Our target was a CarD family transcriptional regulator from Rickettsiales.

Target sequence: MSKQYSFNIGDSVVYPTHGVGKILSEEVDNYGGIEIKVYVITFENNNMTLRIPQSRATKVGLRPLCSNEFLNKALDVLSGKKIKLNKGMWSKRVQQYETKINSGNVIAIAEVIKELHSNVEKSERSYSEKIIYNDALERLAGEYAAMCKVELEEAINKINDKLNF

Starting minibinder: PSLAQMILAEATRVLRIMTEREEEEDIREFIRVLRKLMKEFKKESNKKVRKEVAKFANALKQYIKDGVLPDDKELFRVVEEFIKLVEENQ

In silico complex, binder last:
């Protein structure tokens, strides 16, 4: 069941496949006399700007920052019991990780981080595992930073503290 | 208004519905209307109308980049064909 949201200029939002952004403006495009309302969203990390039709926002999963409850659950995953290693074929594992990261669900993203944490320093698994880990880390840290009003570096340090606990 | 302009309006209305609902029937309808627009664009001589169609093509190009369009192989193929047609006939 998809949730419907309404956003205001200046709101922080999450676009699951891109991470945390901010509503810069609301604009109206016109083609053949027919209007399409859009959110203009900026992403500071990569200096990108996206134009999302307001009618499309729900389907692409555009959402506000998660609740403090959900964030805390994600942090609890990081400090909790080890997550069972996925022993399936590598290509299938990558698809599962990417699905969780691109879901925009902070708990699912934390699960990816936790599972890979024990294997990142081994490095012998693959370069792609390192890339996936960093992508997941940046997604969770970015949302944490936006919610807690801290710099990204501080958010990463917090996550690493949770992982070492 | 020219036939191309009327079809552009139809394409824009269907685009809005397709992006909102993402139903199979909406995707097929958008493809159908977009093919009609391509046909009429080839015939259109009015510079303002051609520019308006080009704006629509650029928007669709940006929608692909931004991940806005439904994930349908035929849709992407036809949209890319439309963009190419417009860019080659500037």
């Amino acid at each position: 069941m998809s949730k419907q949201y309404s956003f205001n200029i200046g709101d922080s939002v999450v676009y699951p496949t891109h991470g945390v952004g901010k509503i810069l403006s609301e604009e109206v495009d016109n083609y053949g006399g027919i209007e399409i309302k859009v959110y203009v969203i900026t992403f500071e990390n990569n200096n990108m700007t996206l134009r999302i039709p307001q009618s499309r926002a729900t389907k692409v999963g555009l959402r506000p920052l998660c609740s403090n409850e959900f964030l805390n659950k994600a942090l609890d995953v990081l400090s909790g019991k080890k997550i069972k290693l996925n022993k399936g074929m590598w290509s299938k594992r990558v698809q599962q990780y990417e699905t969780k990261i691109n879901s925009g669900n902070v708990i699912a993203i934390a699960e990816v981080i936790k599972e890979l944490h024990s294997n990142v320093e081994k490095s012998e698994r693959s370069y792609s595992e390192k890339i996936i880990y960093n992508d997941a880390l940046e997604r969770l840290a970015g949302e944490y930073a936006a919610m807690c009003k801290v710099e990204l570096e501080e958010a990463i340090n917090k996550i690493n503290d949770k992982l070492n606990f | 208004p020219s036939l191309a302009q009327m079809i552009l309006a139809e394409a824009t209305r269907v685009l809005r519905i397709m992006t909102e609902r993402e139903e199979e029937e909406d995707i097929r309808e958008f493809i159908r209307v977009l093919r009609k627009l391509m046909k009429e664009f080839k015939k259109e001589s009015n510079k303002k109308v051609r520019k308006e169609v080009a704006k629509f093509a650029n928007a669709l190009k940006q929608y692909i980049k931004d991940g806005v369009l439904p994930d349908d192989k035929e849709l992407f193929r036809v949209v890319e064909e439309f963009i190419k047609l417009v860019e080659e006939n500037q």

All the structures here, and the effect of every edit, were computed predictions rather than measurements.

## Variant 1: E20Q

We began with a single edit, E20Q, and it was predicted to be strongly deleterious. In the starting design, our first parent, binder Glu20 sat in helix 1 against target Ser55. With glutamine there, the binder could not be placed reliably on the target. Glutamine keeps roughly the same shape but drops the negative charge, so the charge may have mattered, although the contact with a serine did not explain so large an effect.

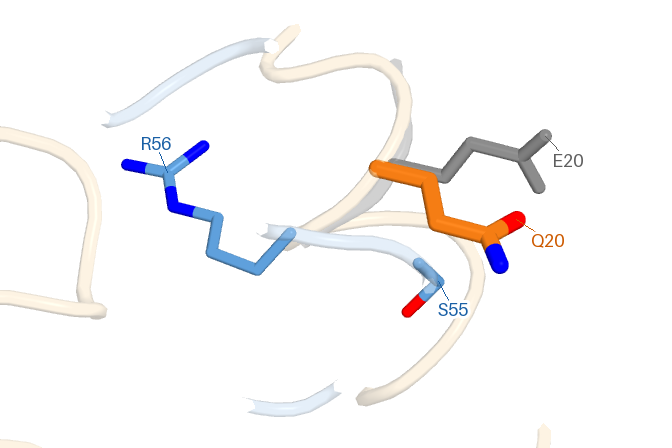
E20Q near target Ser55 and Arg56, overlaid on the parent's pose, with the old side chain gray, the new one orange and target residues blue. Dashes in these pictures mark polar contacts in a single prediction; the text goes by what most predictions agree on, which may be fewer bonds.

## Variant 2: R13I, E20D, P70V

With R13I, E20D and P70V together, computed binding fell sharply. In the parent, binder Arg13 lay against target Ile34, Glu20 against target Ser55, and the loop residue Pro70 against target Arg56. No dependable pose emerged for the variant. Aspartate kept the charge at position 20 but shortened its reach, and losing proline may have loosened the loop, but we could not separate these effects.

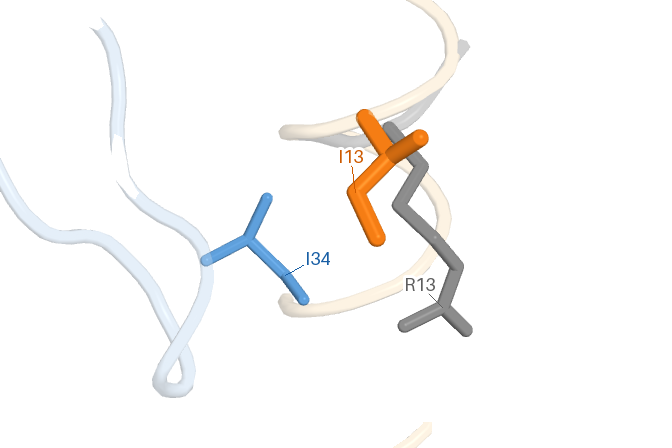
R13I beside target Ile34, with the variant overlaid on the parent's pose.

## Variant 3: A9S, R21A, Q62M

The combination of A9S, R21A and Q62M was expected to hurt badly. Binder Ala9, in helix 1, had nestled against target Gly32 and Ile34, while binder Arg21 and Gln62 only grazed target Lys59 and Thr49, respectively. The variant's placement was uncertain. A hydroxyl may have been unwelcome beside the target's isoleucine, though either of the other edits could have contributed.

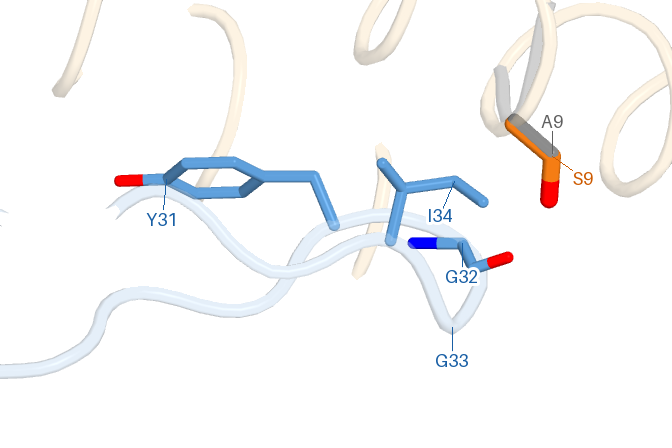
A9S overlaid on the parent's pose, near target Tyr31, Gly32, Gly33 and Ile34.

## Variant 4: A9F, R13K, E52D

Next came A9F, R13K and E52D, and computed binding went far down. Notice that all three faced one stretch of the target: binder Ala9 and Arg13 had shared target Ile34, and binder Glu52, in helix 3, had hydrogen-bonded to the backbone of target Gly32. Without a trustworthy pose, we could only infer that phenylalanine crowded this stretch, or that the shorter lysine and aspartate fell short of their partners.

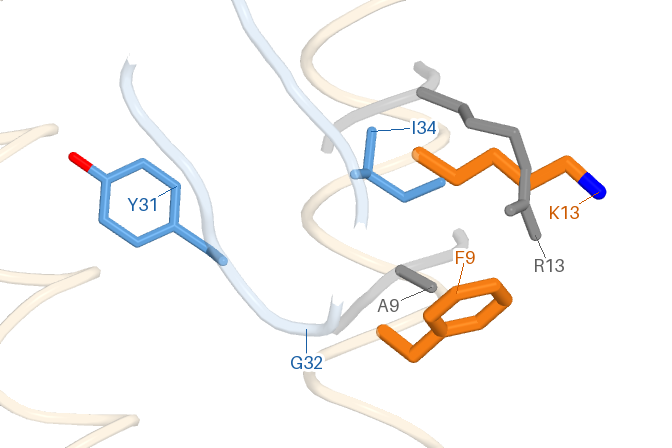
A9F and R13K with target Tyr31, Gly32 and Ile34.

## Variant 5: R21M, E22K, D66A

R21M, E22K and D66A were predicted to be beneficial, and this variant became the parent. In helix 3, binder Ala66 kept the backbone hydrogen bond to target Tyr15 and the contact with target Leu50, but lost aspartate's bond to the backbone of target Arg51. Binder Met21 skimmed target Lys59, as arginine had. At loop position 22, a salt bridge to target Arg56 gave way to a lysine lying against that like charge, hardly an obvious improvement.

Elsewhere, binder Glu20 gained a backbone hydrogen bond to target Lys59, and binder Lys65 reached target Leu50 and bonded to the backbone of target Thr49. Binder Ala9, Thr19 and Pro70 lost their respective contacts with target Ile34, Ser55 and Arg56. Perhaps removing a charge beside the target's leucine outweighed the costs, but no edit was isolated.

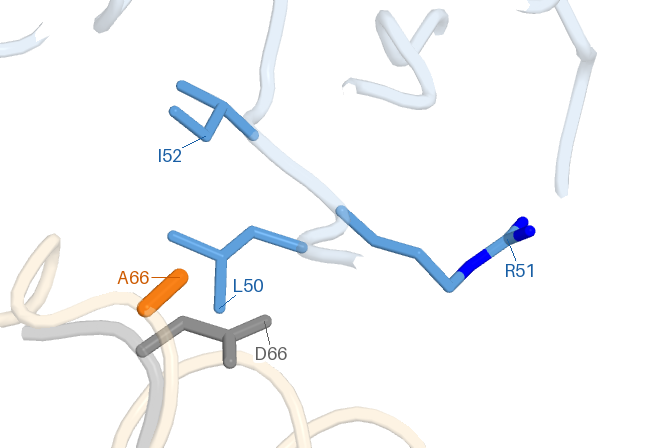
D66A with target Leu50, Arg51 and Ile52.

## Variant 6: K22W, G67F, L69W

On this new parent, K22W, G67F and L69W were predicted to be highly deleterious. All three were in binder loops. Lys22 had rested on target Arg56, Leu69 had brushed the same residue, and Gly67 had lightly touched target Tyr15 and Val60. The variant had no credible docked position. Bulky rings may not have fitted here, and replacing glycine can strain a turn.

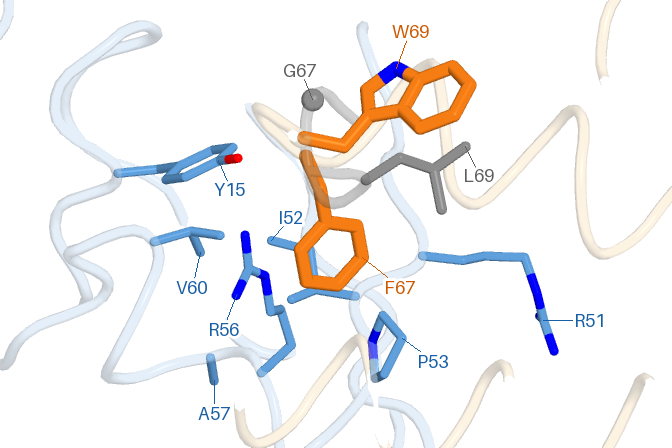
G67F and L69W overlaid on the parent's pose, near target Tyr15, Pro53, Arg56 and Val60.

## Variant 7: L8M

L8M alone lowered computed binding. Binder Leu8, in helix 1, had pressed against target Tyr31 and Gly32, whereas methionine hardly reached them. Helix 3 felt the change too: binder Glu52 lost its hydrogen bond to target Gly32, and binder Lys55 left target Tyr31. The branched leucine probably supported this patch better than a flexible chain of similar hydrophobicity.

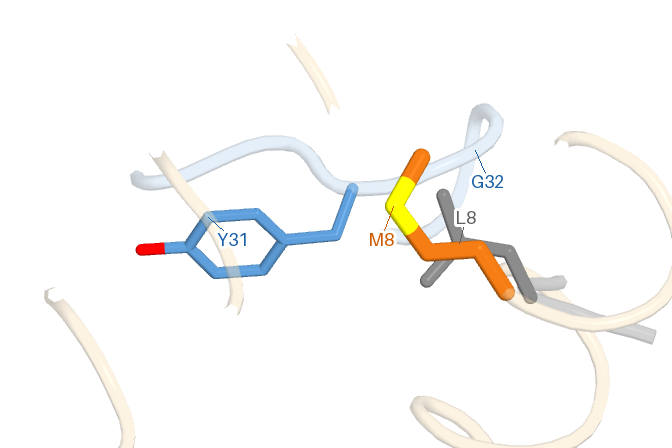
L8M with target Tyr31 and Gly32.

## Variant 8: A66L

Another single edit, A66L, was expected to hurt. Binder Leu66 kept alanine's contacts and even added packing against target Tyr15. But elsewhere, binder Glu20 and Lys65 lost their hydrogen bonds to target Lys59 and Thr49, and binder Lys55 came off target Tyr31. Accommodating leucine may have shifted the binder enough to cost more than it gained locally.

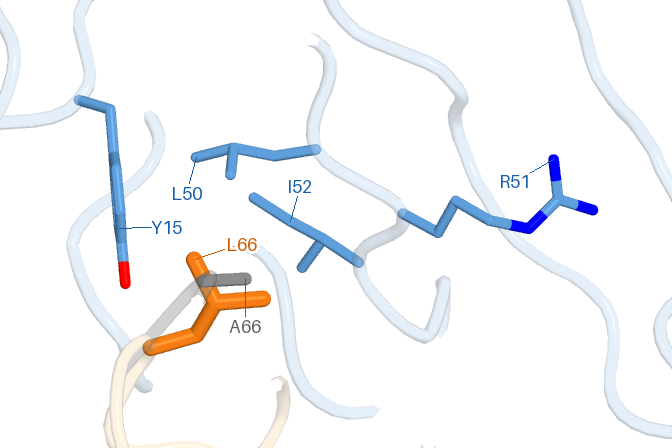
A66L with target Tyr15, Leu50, Arg51 and Ile52.

## Variant 9: T12R, F56H, A66H

When T12R, F56H and A66H were combined, computed binding dropped steeply. Binder Thr12 had hydrogen-bonded to the backbone of target Tyr31 while fitting against target Tyr31, Ile34 and Ile36, and binder Phe56 had met the same tyrosine. The variant adopted a different pose, in which neither Arg12 nor His56 held a consistent contact and binder His66 made a backbone hydrogen bond to target Arg56. A long, charged arginine plausibly disrupted threonine's snug site, although the blame could not be assigned to one edit.

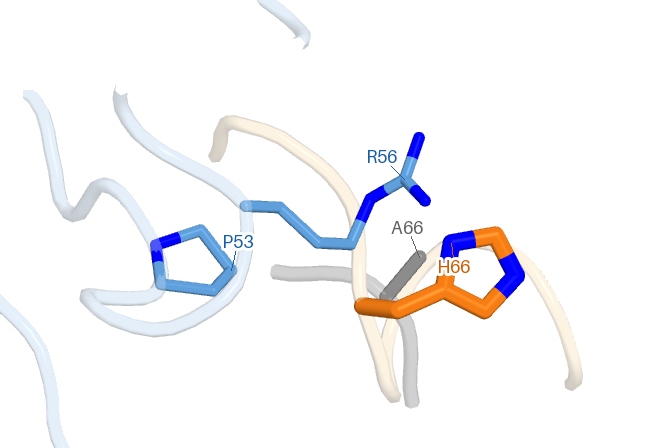
A66H near target Pro53 and Arg56, with the parent overlaid on the variant's pose.

## Variant 10: E52Y, Y63W, V68M

E52Y, Y63W and V68M were expected to hurt a great deal. In the parent, binder Glu52 bonded to the backbone of target Gly32, and binder Tyr63 lay on target Pro53. Binder Val68 tucked against target Ile52, Pro53 and Val60, with a backbone hydrogen bond to target Arg56. Every edit enlarged a side chain, so crowding was a reasonable guess, but there was no reliable complex in which to check it.

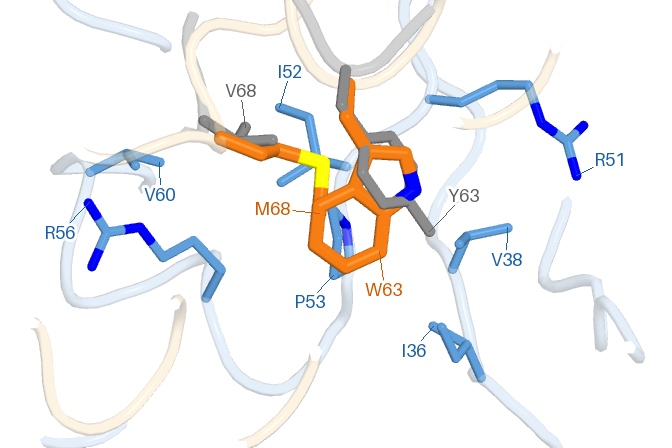
V68M and Y63W overlaid on the parent's pose, near target Ile52, Pro53, Arg56 and Val60.

## Variant 11: K22E, A54S, Y63M

Computed binding went down with K22E, A54S and Y63M. The pose changed, and binder Glu22 formed a salt bridge with target Arg56, along with hydrogen bonds to target Ser55 and Lys59. Meanwhile, binder position 63 moved from target Pro53 to target Tyr31, and position 54 still had no lasting contact. Aromatic rings stack well on proline, so losing the binder's tyrosine may have outweighed the attractive charge pair.

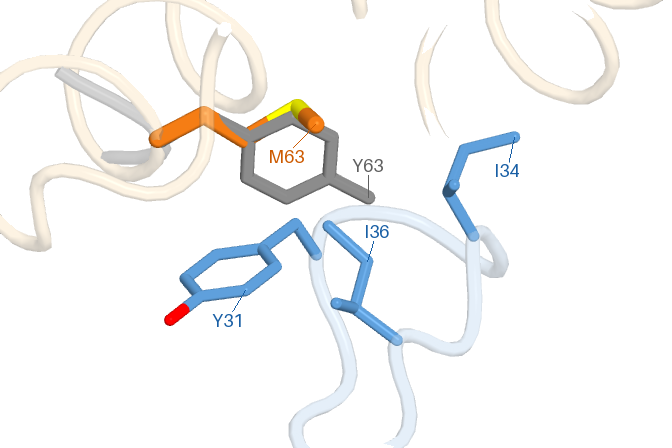
Y63M near target Tyr31, Ile34 and Ile36, with the parent overlaid on the variant's pose.

## Variant 12: A66H

On its own, A66H was predicted to be beneficial, and it was carried forward. Binder His66 kept the backbone hydrogen bond to target Tyr15 and the contact with target Leu50. It also hydrogen-bonded to target His18 and lay against both that ring and target Met48. Binder Ala9 and Pro70 regained target Ile34 and Arg56, respectively, while binder Lys22 moved away from that arginine and binder Lys65 let go of target Thr49 and Leu50.

Why histidine, when leucine had fared worse? Its flat ring offers both packing and hydrogen bonding, which probably suited this partly polar patch. The result also suggested that the trouble in variant 9 came from the accompanying edits.

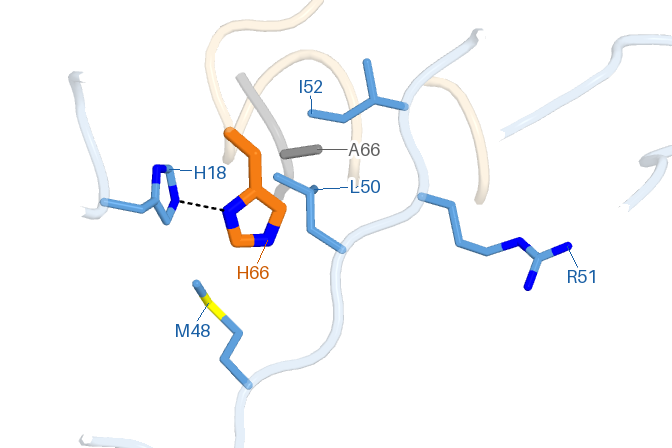
A66H with target His18, Met48, Leu50, Arg51 and Ile52.

## Variant 13: M21R, K22E, I64L

M21R, K22E and I64L raised computed binding, giving us a new parent. The first two restored the starting residues. Binder Arg21 made a backbone hydrogen bond to target Lys59, which methionine had only skimmed. Binder Glu22 formed a salt bridge with target Arg56, where lysine had held no stable contact, and binder Thr19 gained a backbone hydrogen bond to that arginine. Position 64 had no persistent target contact before or after. Charge pairing was an appealing explanation, but the credit belonged to the set.

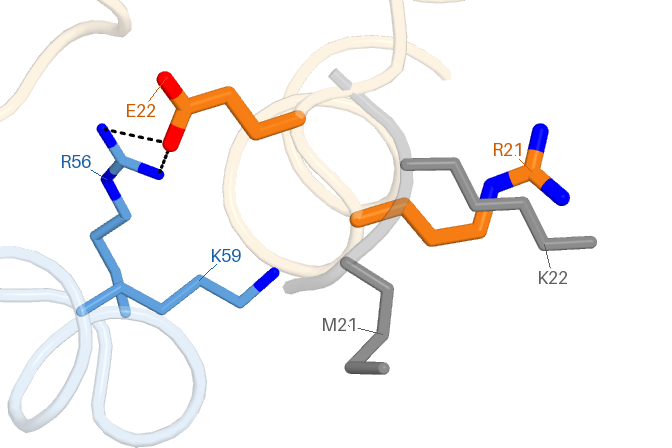
K22E and M21R with target Arg56 and Lys59.

## Variant 14: A9F, L15R, E22K

The set A9F, L15R and E22K was predicted to be severely deleterious. Binder Ala9 had fitted against target Gly32 and Ile34, Leu15 had touched target Ile36, and Glu22 had paired with target Arg56. No convincing pose remained. Bulk in a tight space, charge on a hydrophobic surface and a broken salt bridge were all suspects, though E22K had been tolerated in variant 5.

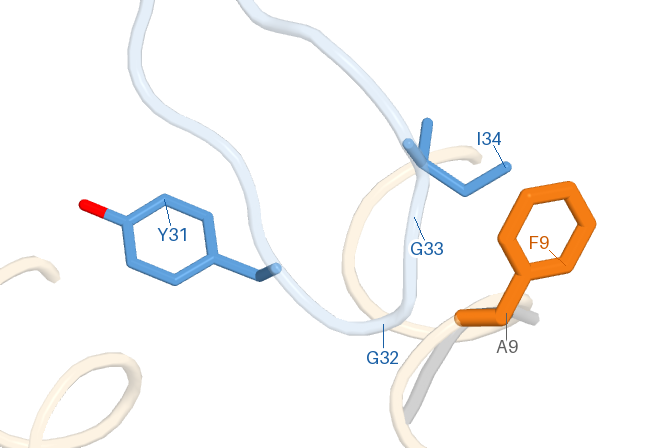
A9F overlaid on the parent's pose, beside target Tyr31, Gly32, Gly33 and Ile34.

## Variant 15: E25S, A59T, V68A

After E25S, A59T and V68A, computed binding was much lower. Binder position 25, in helix 2, had no regular partner either way. Binder Thr59 hydrogen-bonded to target Tyr31, where alanine had simply packed. Binder Ala68 kept its backbone hydrogen bond to target Arg56, while binder Leu69 gained such a bond and Thr19 lost one. These modest exchanges did not account for the size of the drop.

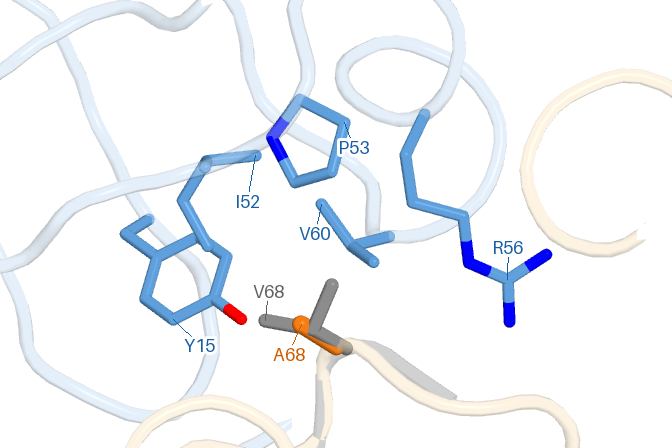
V68A with target Tyr15, Ile52, Pro53, Arg56 and Val60.

## Variant 16: E20K, A59L, Y63R

Together, E20K, A59L and Y63R were expected to hurt greatly. Binder Glu20, Ala59 and Tyr63 had rested on target Ser55, Tyr31 and Pro53, respectively, and the variant could not be docked with any certainty. Added positive charge may have been repelled around target Arg56, and leucine may have crowded the target's tyrosine.

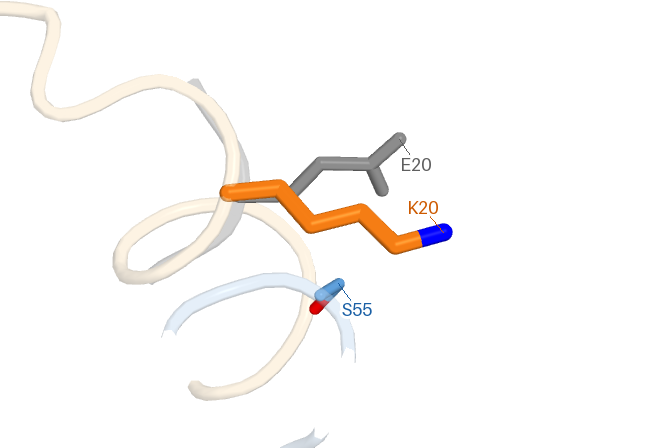
E20K beside target Ser55, with the variant overlaid on the parent's pose.

## Taking stock

The best design overall was variant 13, with predicted binding far above the start and a confidently modelled interface. Once the reversals were counted, it differed from the start only by I64L and D66H.

Its sequence: PSLAQMILAEATRVLRIMTEREEEEDIREFIRVLRKLMKEFKKESNKKVRKEVAKFANALKQYLKHGVLPDDKELFRVVEEFIKLVEENQ

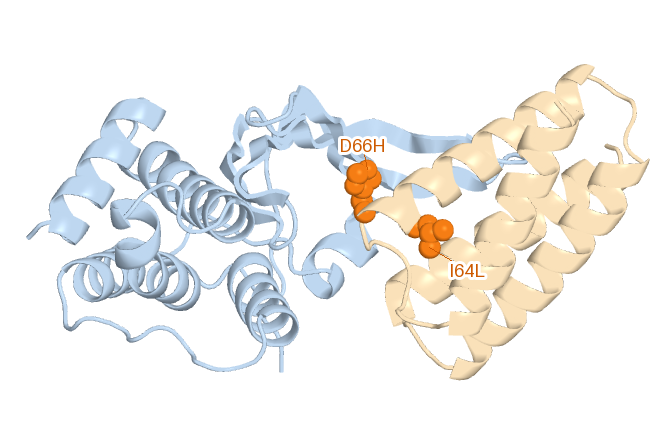
The whole final complex, with the target pale blue, the binder pale orange and the side chains changed by I64L and D66H as orange spheres.

So what did this target want? Around target Tyr31 to Ile36, the predictions favored a close, largely hydrophobic fit. The binder supplied branched leucines at 8 and 15, small alanines at 9 and 59, a compact hydrogen-bonding threonine at 12 and an aromatic ring at 56. Binder Arg13 and Lys55 added packing, while Arg16 and Glu52 bonded to the target's backbone.

Around target Ser55 and Arg56, they favored glutamate at binder position 20 and, less firmly, at 22, supported by backbone hydrogen bonds from binder Thr19 and Val68. They also favored keeping binder Tyr63 on target Pro53. The clearest single gain was histidine at binder position 66, a polar ring facing target His18, Met48 and Leu50.

As for what to avoid, single edits argued against glutamine at binder position 20, methionine at 8 and leucine at 66. Combined edits argued, with less certainty, against enlarging the small residues, putting charge on the hydrophobic patch and loading the binder's loops with aromatic rings.